Side-chain swaps in a nanobody modelled against a Synechococcus DUF2555 protein

The target was a DUF2555 domain-containing protein from an unclassified Synechococcus, possibly represented here by a single domain. The site comprised helical and loop segments together with the C-terminal tail, and mixed hydrophobic side chains with many acidic ones. The binder was a 125-residue nanobody, numbered sequentially along its chain. Every structure and binding outcome described here was computed, not measured.

Target sequence: MGPASITPEQLEAFDEVGIAELARRLEEDDYPTPFAGLGDWHLLRALAIHRPELVKPYVHLVDQEPFDEE

Starting nanobody: QVQLVESGGGLVQAGGSLRLACIASGRTSDLWGMAWFRQAPGKEREFVAAIKLRSGSTYYGESVKGRFTISRDNAKNTVYLQMNRLKPEDTAVYFCAAAGRLLFGYETEGAYDFWGQGTQVTVSS

Backbone model:
């Protein structure tokens, strides 16, 4: 999922459990290919901006933009 | 800021082994991953191996799978490359690299923010 396709409805659908699972996948690199996690990164970044209290424990995952040029 | 220094290169006969070390210093708590790349004369730099620091996951280039092992000393800021069953085609300058950001493209040079000066490995037949 690219940044232009993230909607307010998607962001509002997350709760603490969903955000923790998103963060776990990013932290553990739980993806089948080198760049498969970029969508999850963009989603967590958007959540950090729009719902900061829920993402506060995970800001270390999204405080720098990753290399994304395949 | 992070500095990387490689060691352990040298001359070895085909079939032999070498162990490279890469010592990281500076703001090493900010690192997400470390890797080895190599460059033979007249060739582009080639991915050899990577380790992700949070998960411990390791990744290898196809030409070295089963012969090389990347590892990290948890008590030291040091990454190793154990190279077994060396071949003349493994002859290259080996570079250590480190990522200061979340590491997705571990096979790609651009993913790594810090680089060592390299250590020469020469495998004679």
């Amino acid at each position: 999922m690219g940044p232009a396709s993230i909607t307010p409805e998607q962001l509002e659908a997350f709760d603490e459990v969903g955000i923790a699972e998103l963060a776990r996948r990013l932290e553990e690199d739980d993806y089948p290919t080198p760049f498969a996690g970029l969508g999850d990164w963009h989603l967590l970044r958007a959540l950090a901006i729009h719902r900061p209290e829920l993402v506060k424990p995970y800001v270390h995952l999204v405080d720098q933009e990753p290399f994304d040029e395949e | 800021q992070v500095q990387l220094v490689e060691s352990g290169g040298g001359l070895v006969q085909a079939g032999g082994s070498l162990r490279l070390a890469c010592i990281a210093s500076g703001r090493t708590s900010d690192l997400w991953g470390m890797a080895w790349f190599r460059q033979a004369p007249g060739k582009e730099r080639e991915f050899v191996a990577a380790i992700k620091l949070r998960s411990g996951s390791t990744y290898y280039g196809e030409s070295v799978k089963g012969r090389f092992t990347i590892s990290r000393d948890n008590a030291k800021n040091t990454v190793y490359l154990q190279m077994n069953r060396l071949k003349p085609e493994d002859t290259a300058v080996y570079f250590c690299a480190a990522a200061g950001r979340l590491l997705f493209g571990y096979e790609t040079e651009g993913a790594y923010d810090f680089w060592g000066q390299g250590t020469q490995v020469t495998v004679s037949s």

In the starting model, the binder's Trp32 (CDR1) lay against target His60 and Leu61, and CDR2 faced the acidic run from target Glu27 to Asp29. CDR3 met a hydrophobic patch around target Phe35 and reached along the tail. Each step changed the parent, meaning the best design up to that point.

Step 1. With glutamine in place of Arg54, tryptophan in place of Phe104 and phenylalanine in place of Tyr106, the variant was predicted to be a compromised binder. In the parent, CDR2's Arg54 formed a salt bridge with target Glu27, while in CDR3 Tyr106 rested on target Pro34 and Phe104 sat among target Leu26, Phe35, Gly37, Leu38, Trp41 and Pro66. The variant could not be placed reliably. Lost charge or added bulk may have contributed.

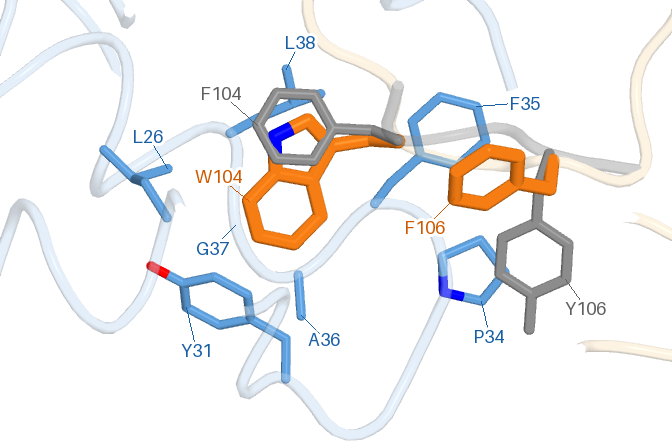
Trp104 and Phe106 laid onto the parent's pose near target Pro34, Phe35 and Leu38, with old side chains gray, new ones orange and target residues blue. These views use one predicted model apiece and draw its polar contacts as dashes; a bond that most other predictions lack is treated as absent in the text.

Step 2. Against the parent, arginine in place of Tyr59, alanine in place of Gly100 and histidine in place of Leu102 likely lost on predicted binding. CDR2's Tyr59 had hydrogen-bonded to target Asp29. In CDR3, Gly100 had grazed target Gln64, and Leu102 had skirted target Leu26, Trp41, Leu61 and Pro66. No dependable pose emerged, although histidine plausibly suited those greasy surroundings less than leucine.

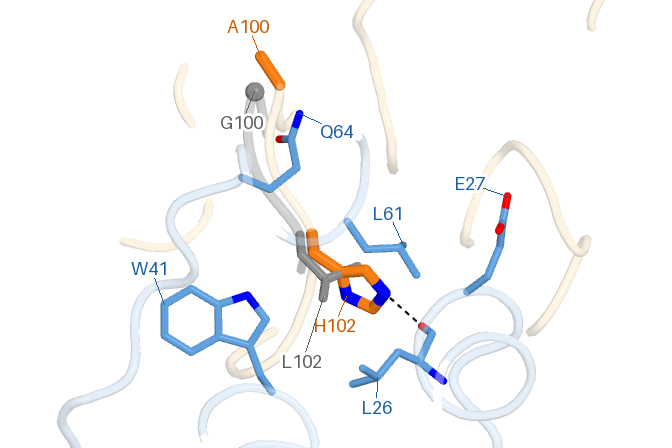
His102 and Ala100 with target Leu26, Trp41, Leu61 and Gln64.

Step 3. Carrying tyrosine in place of Phe104, the nanobody was probably a weaker binder than the parent, as modelled. The swap added only a hydroxyl to the ring in the hydrophobic patch, yet the binding mode became uncertain. A buried hydroxyl needs a hydrogen-bond partner, and may not have found one in this parent.

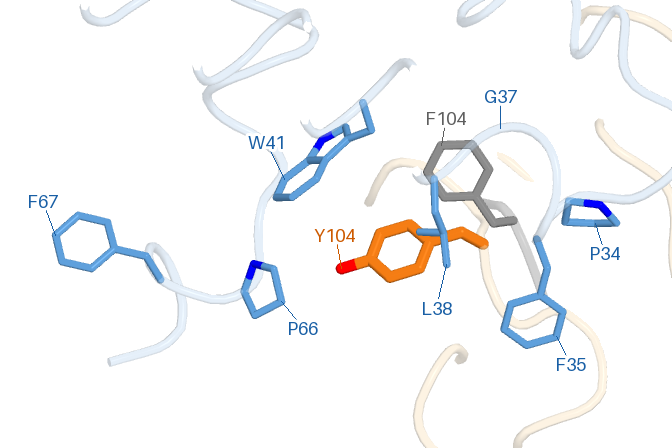
Tyr104 with target Phe35, Gly37, Leu38, Trp41 and Pro66.

Step 4. With phenylalanine in place of Tyr106, asparagine in place of Thr108 and methionine in place of Gly110, computed binding was worse than the parent's. These CDR3 positions had covered target Pro34 (Tyr106) and Phe67 (Thr108 and, marginally, Gly110). Without a trustworthy model of the variant, the cause remained open.

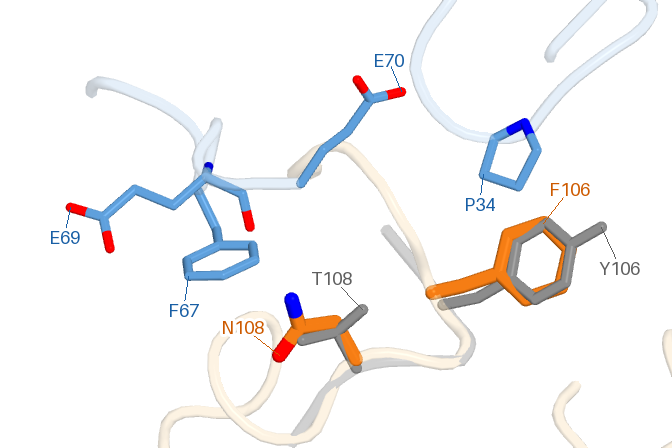
Phe106 and Asn108 laid onto the parent's pose near target Pro34, Phe67 and Glu69.

Step 5. With phenylalanine in place of Leu102 and aspartate in place of Phe104, affinity was expected to fall. No convincing complex was obtained. Aspartate replaced the ring in the hydrophobic patch with a negative charge, probably unwelcome on an acidic target, but its effect was not separated from the added bulk at 102.

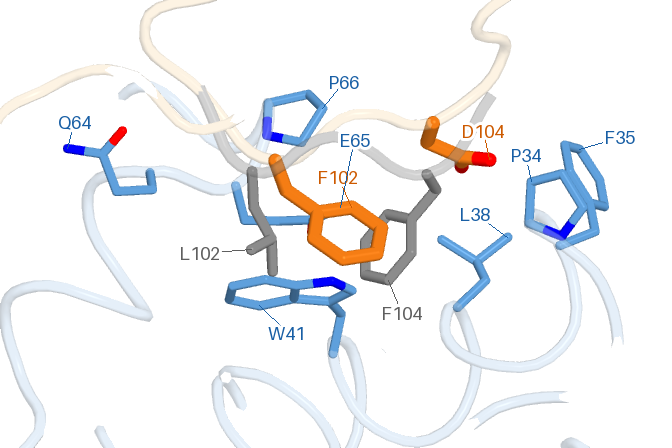
Asp104 and Phe102 with target Phe35, Leu38, Trp41 and Pro66.

Step 6. The variant with aspartate in place of Lys52, serine in place of Leu102 and arginine in place of Gly105 behaved as a poorer binder in the prediction. CDR2's Lys52 had formed a salt bridge with target Asp29, and CDR3's Gly105 had brushed target Pro34 and Phe35. The new pose was unresolved. Repulsion between the two aspartates was one possible cause, and lost hydrophobic surface at 102 another.

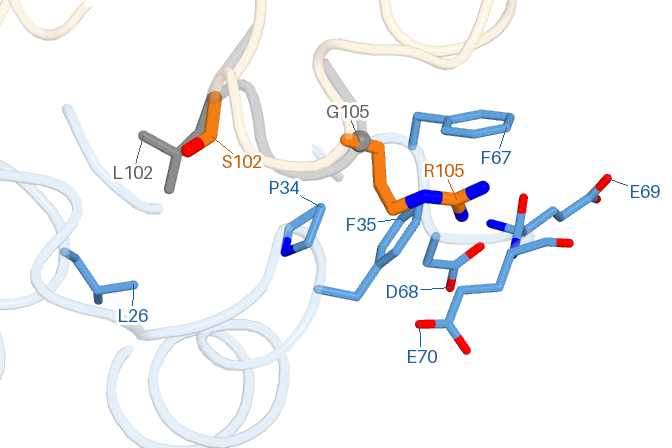
Arg105 and Ser102 laid onto the parent's pose near target Leu26, Phe35, Phe67 and Asp68.

Step 7. Phenylalanine in place of Gly100 likely lost to the parent on modelled binding. The glycine's faint contact with target Gln64 explained little, and the variant had no credible pose. A large ring may have crowded this end of CDR3.

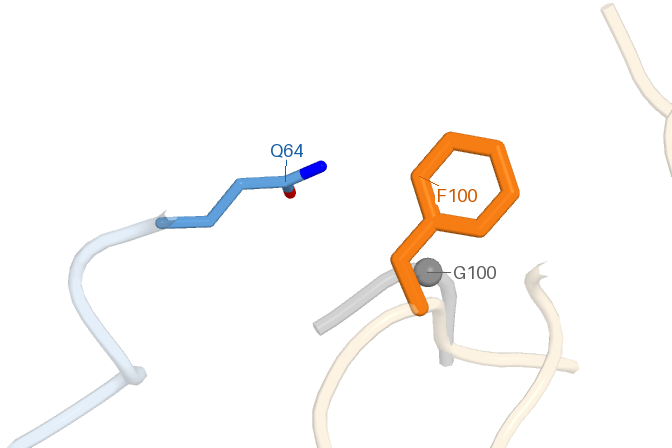
Phe100 laid onto the parent's pose beside target Gln64.

Step 8. Carrying asparagine in place of Ser55, tyrosine in place of Gly105 and serine in place of Thr108, the nanobody was predicted to be a stronger binder, and it became the parent. Ser55 had touched target Glu28, whereas Asn55 lay against target Asp29 and hydrogen-bonded to its backbone. Tyr105 spread over target Phe35, Phe67 and Asp68, adding aromatic surface that glycine lacked. Ser108 retained the contact with target Phe67.

Elsewhere, the binder's Trp32 reached target Glu27, and Lys52 and Arg54 gained hydrogen bonds to the backbones of target Pro34 and Glu27, respectively. Target Asp29 lost its packing with Lys52 and its hydrogen bond with Tyr59. The gain could not be assigned to any one swap.

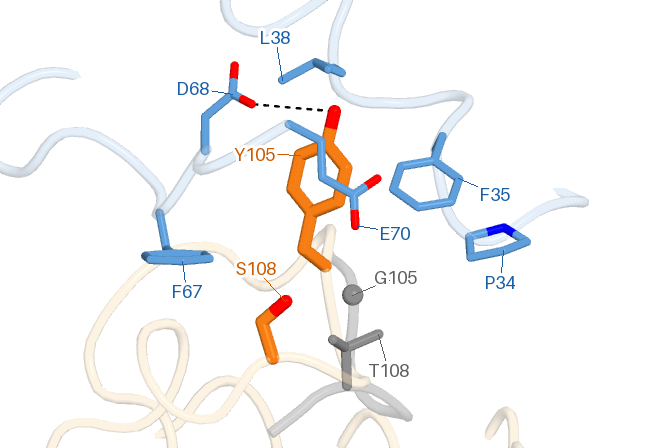
Tyr105 and Ser108 with target Phe35, Phe67 and Asp68.

Step 9. With tyrosine in place of Phe104, predicted binding was better than the parent's, and the swap was kept. The ring still lay against target Phe35, Gly37, Leu38 and Pro66, and now hydrogen-bonded to the Gly37 backbone. The binder's Trp32 gained packing and a hydrogen bond with target Gln64, and Arg101 reached target Glu65. The same swap had lost in step 3, so the intervening changes may have positioned the ring where its hydroxyl could find a partner.

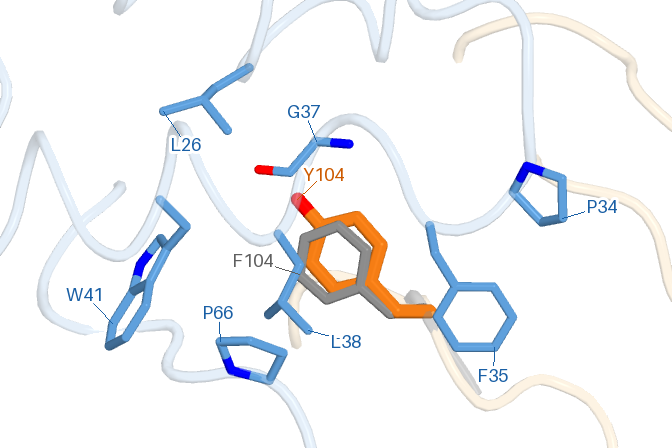
Tyr104 with target Phe35, Gly37, Leu38 and Pro66.

Step 10. With phenylalanine in place of Trp32 and leucine in place of Gly110, predicted affinity fell sharply. Trp32 had spanned target Leu26, Glu27, Leu61 and Gln64, hydrogen-bonding to the last, while Gly110 had only skimmed target Phe67. The variant's placement was uncertain. Phenylalanine is smaller than tryptophan and lacks its ring NH, though crowding by leucine was also possible.

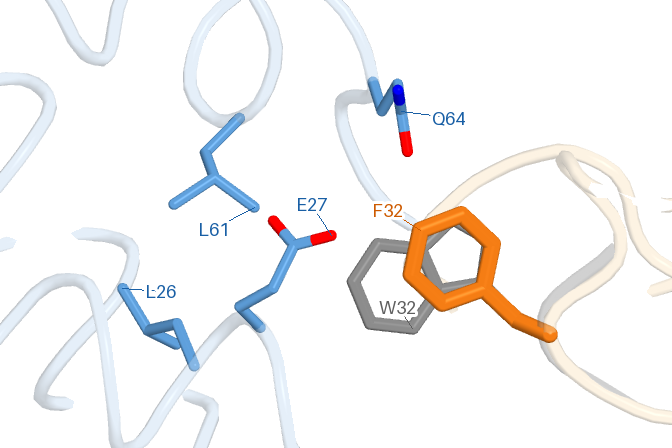
Phe32 laid onto the parent's pose near target Leu26, Glu27, Leu61 and Gln64.

Step 11. The variant with lysine in place of Arg54 and threonine in place of Arg101 was modelled as a severely compromised binder. Arg54 had held target Glu27 through a salt bridge and a backbone hydrogen bond, and had touched Glu28. CDR3's Arg101 had lain along target Gln64, Glu65 and Phe67. No reliable pose remained. Lysine preserves charge but not arginine's broad hydrogen-bonding head, and threonine gives up both charge and reach, so either could have mattered.

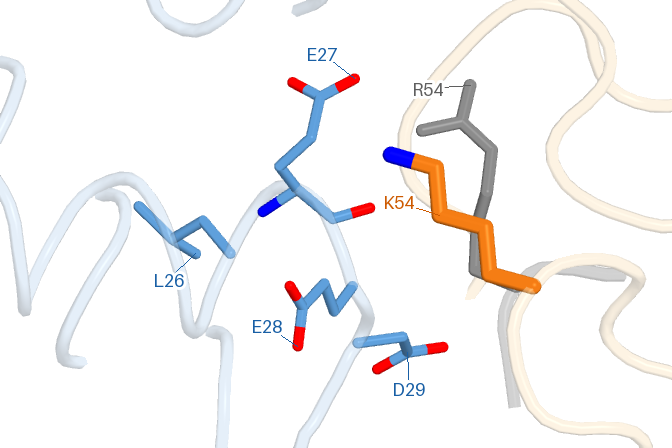
Lys54 laid onto the parent's pose near target Glu27, Glu28 and Asp29.

Step 12. Against the parent, asparagine in place of Asp30 and valine in place of Gly100 likely won on computed binding, and both were carried forward. CDR1's Asp30 had made no persistent contact. Asn30 and Val100 only grazed target Gln64, and the binder's Arg101 left target Phe67, so contacts did not explain the gain. Removing a negative charge near an acidic target, or stiffening CDR3 with a compact side chain, may have helped.

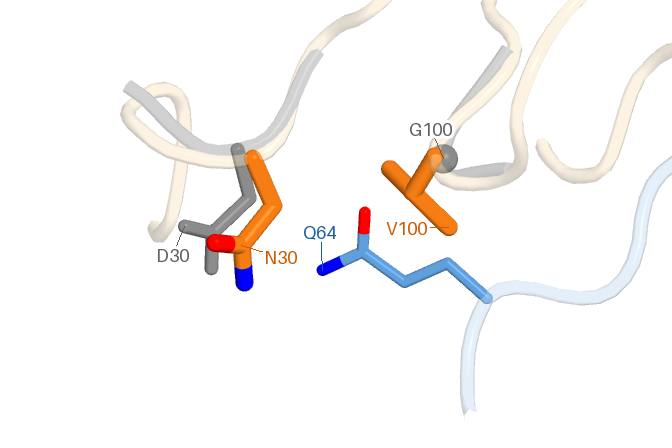
Val100 and Asn30 with target Gln64.

Step 13. Carrying tryptophan in place of Leu53, the nanobody was probably a far weaker binder than the parent, by prediction. Leu53 had no lasting target contact, and the variant could not be docked with confidence. The bulky ring perhaps disturbed CDR2, whose neighbouring residues did bind the target.

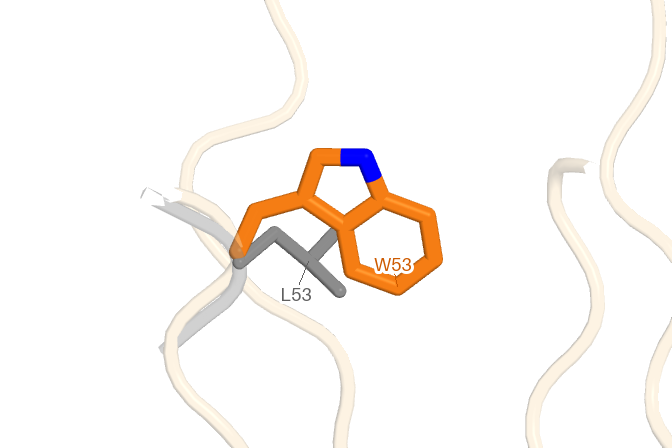
Trp53 laid onto the parent's pose, with no target residue close enough to be drawn.

Step 14. With serine in place of Tyr105 and leucine in place of Ala111, modelled binding was much worse than the parent's. Tyr105 had covered target Phe35, Phe67, Asp68 and Glu69, and CDR3's Ala111 had also met Phe67. The resulting pose was indeterminate. Serine could hardly cover the same surface, and leucine may have been too large.

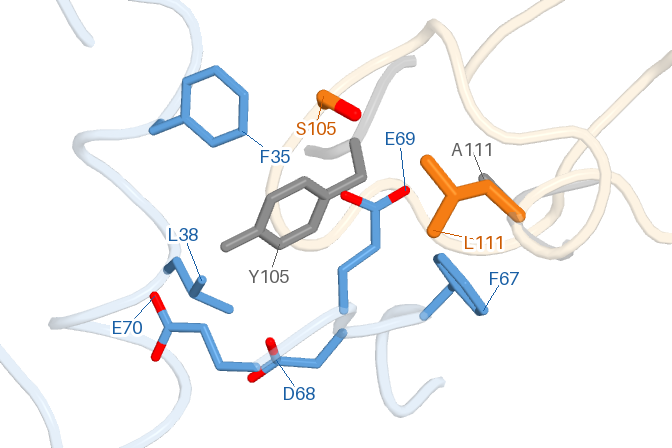
Ser105 and Leu111 laid onto the parent's pose near target Phe35, Phe67, Asp68 and Glu69.

Step 15. With tyrosine in place of Arg101, alanine in place of Tyr105 and tryptophan in place of Gly110, affinity was expected to drop steeply. No secure model was found. The swaps removed a positive charge beside target Glu65, removed the ring over target Phe35 and added bulk near target Phe67, any of which could have been costly.

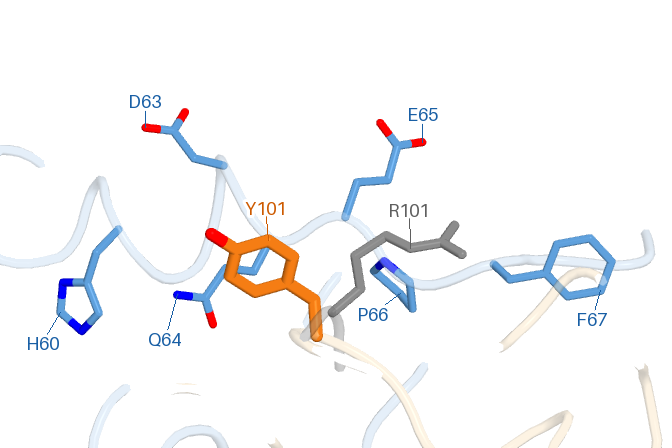
Tyr101 laid onto the parent's pose near target Gln64, Glu65, Pro66 and Phe67.

Step 16. The variant with phenylalanine in place of Tyr104 behaved as a greatly compromised binder in the prediction. The ring lost the hydrogen bond to target Gly37 and traded target Phe35 for Tyr31 and Pro34. The binder's Trp32 released target Leu26 and Gln64, and new contacts by its Lys52, Asn55 and Arg101 evidently did not compensate. With step 9, this suggested that the hydroxyl helped seat the wider interface.

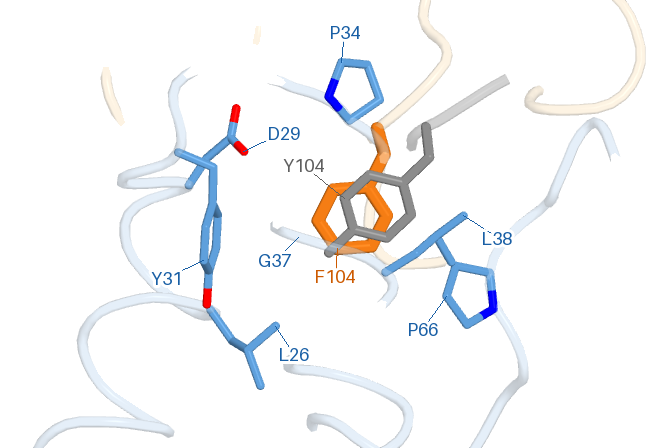
Phe104 with target Tyr31, Pro34, Gly37, Leu38 and Pro66.

Step 17. Arginine in place of both Trp32 and Leu102, with histidine in place of Tyr105, likely lost heavily to the parent on predicted binding. By now Leu102 nestled against target Trp41, Gln64 and Pro66, with a backbone-to-backbone hydrogen bond to Gln64. The variant had no well-defined pose. Positive charge was apparently a poor substitute for hydrophobic packing, although no swap was isolated.

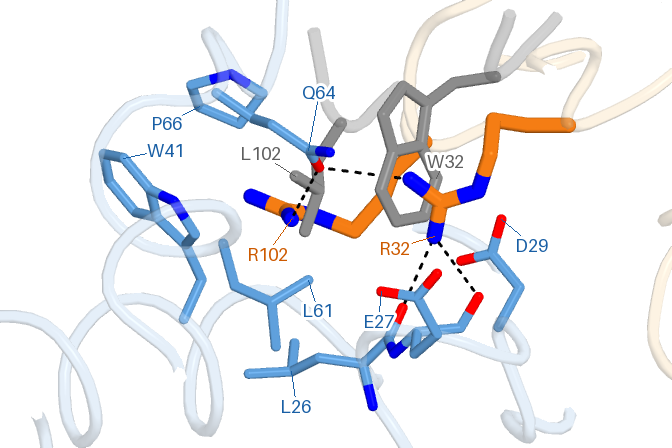
Arg102 and Arg32 with target Leu26, Trp41, Leu61 and Gln64.

Step 18. Carrying arginine in place of Trp32, phenylalanine in place of Tyr104 and aspartate in place of Tyr105, the nanobody was expected to be a much weaker binder. Its pose was doubtful. The swap at 104 had been damaging by itself, and aspartate may additionally have been repelled by target Asp68 and Glu69.

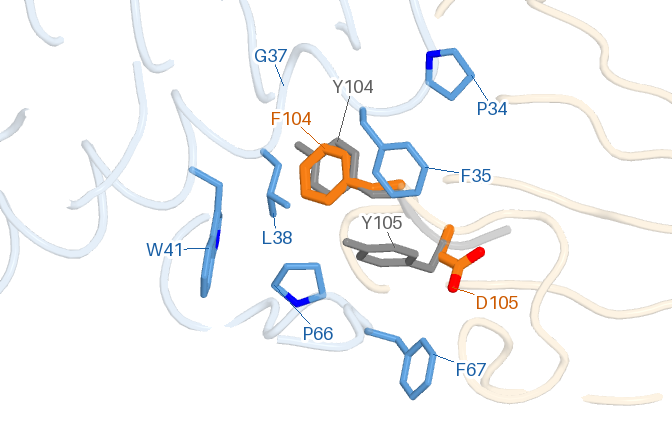
Phe104 and Asp105 with target Phe35, Gly37, Leu38 and Phe67.

Step 19. With arginine in place of Tyr105, computed binding was far worse than the parent's. Arg105 touched target Phe67 and formed a salt bridge with Asp68, but gave up Phe35 and Glu69. The binder's Arg101 and Tyr104 gained contacts, while Trp32 lost target Glu27 and Gln64. Aromatic coverage therefore seemed more valuable here than a matching charge.

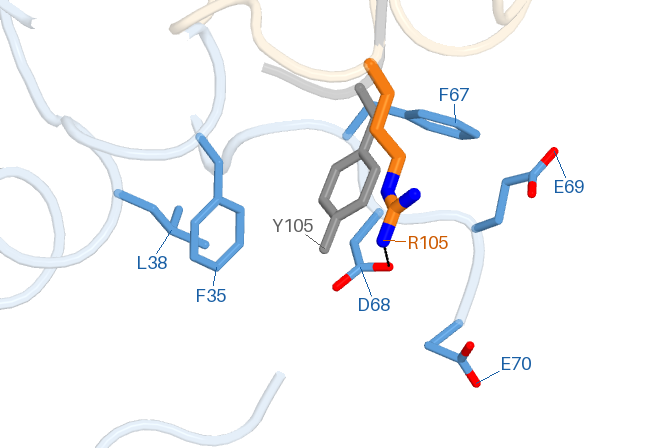
Arg105 with target Phe35, Phe67, Asp68 and Glu69.

The best design overall came from step 12 and differed from the start by Asn30, Asn55, Val100, Tyr104, Tyr105 and Ser108. It was predicted to bind far better than the starting nanobody, with a confidently modelled interface.

Final nanobody: QVQLVESGGGLVQAGGSLRLACIASGRTSNLWGMAWFRQAPGKEREFVAAIKLRNGSTYYGESVKGRFTISRDNAKNTVYLQMNRLKPEDTAVYFCAAAVRLLYYYESEGAYDFWGQGTQVTVSS

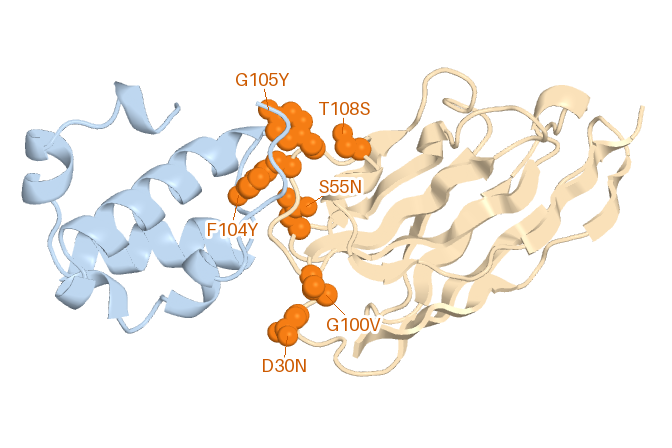
The final complex, with the target pale blue, the binder pale orange and side chains differing from the start as orange spheres.

Overall, the predictions favored two tyrosines in CDR3. Tyr104 filled the target's hydrophobic patch and bonded to its Gly37 backbone, though it was preferred only after the swaps of step 8. Tyr105 bridged target Phe35 and the tail. With support only from contacts and combined swaps, they also favored tryptophan at 32, leucine at 102, arginine at 101, and Lys52, Arg54 and Asn55 facing target Glu27 to Asp29. Small residues at 108, 110 and 111 appeared to suit target Phe67. The predictions disfavored large rings at binder positions 53 and 100, acidic swaps at the interface, and trading aromatic or hydrophobic packing for charge, even when a salt bridge resulted.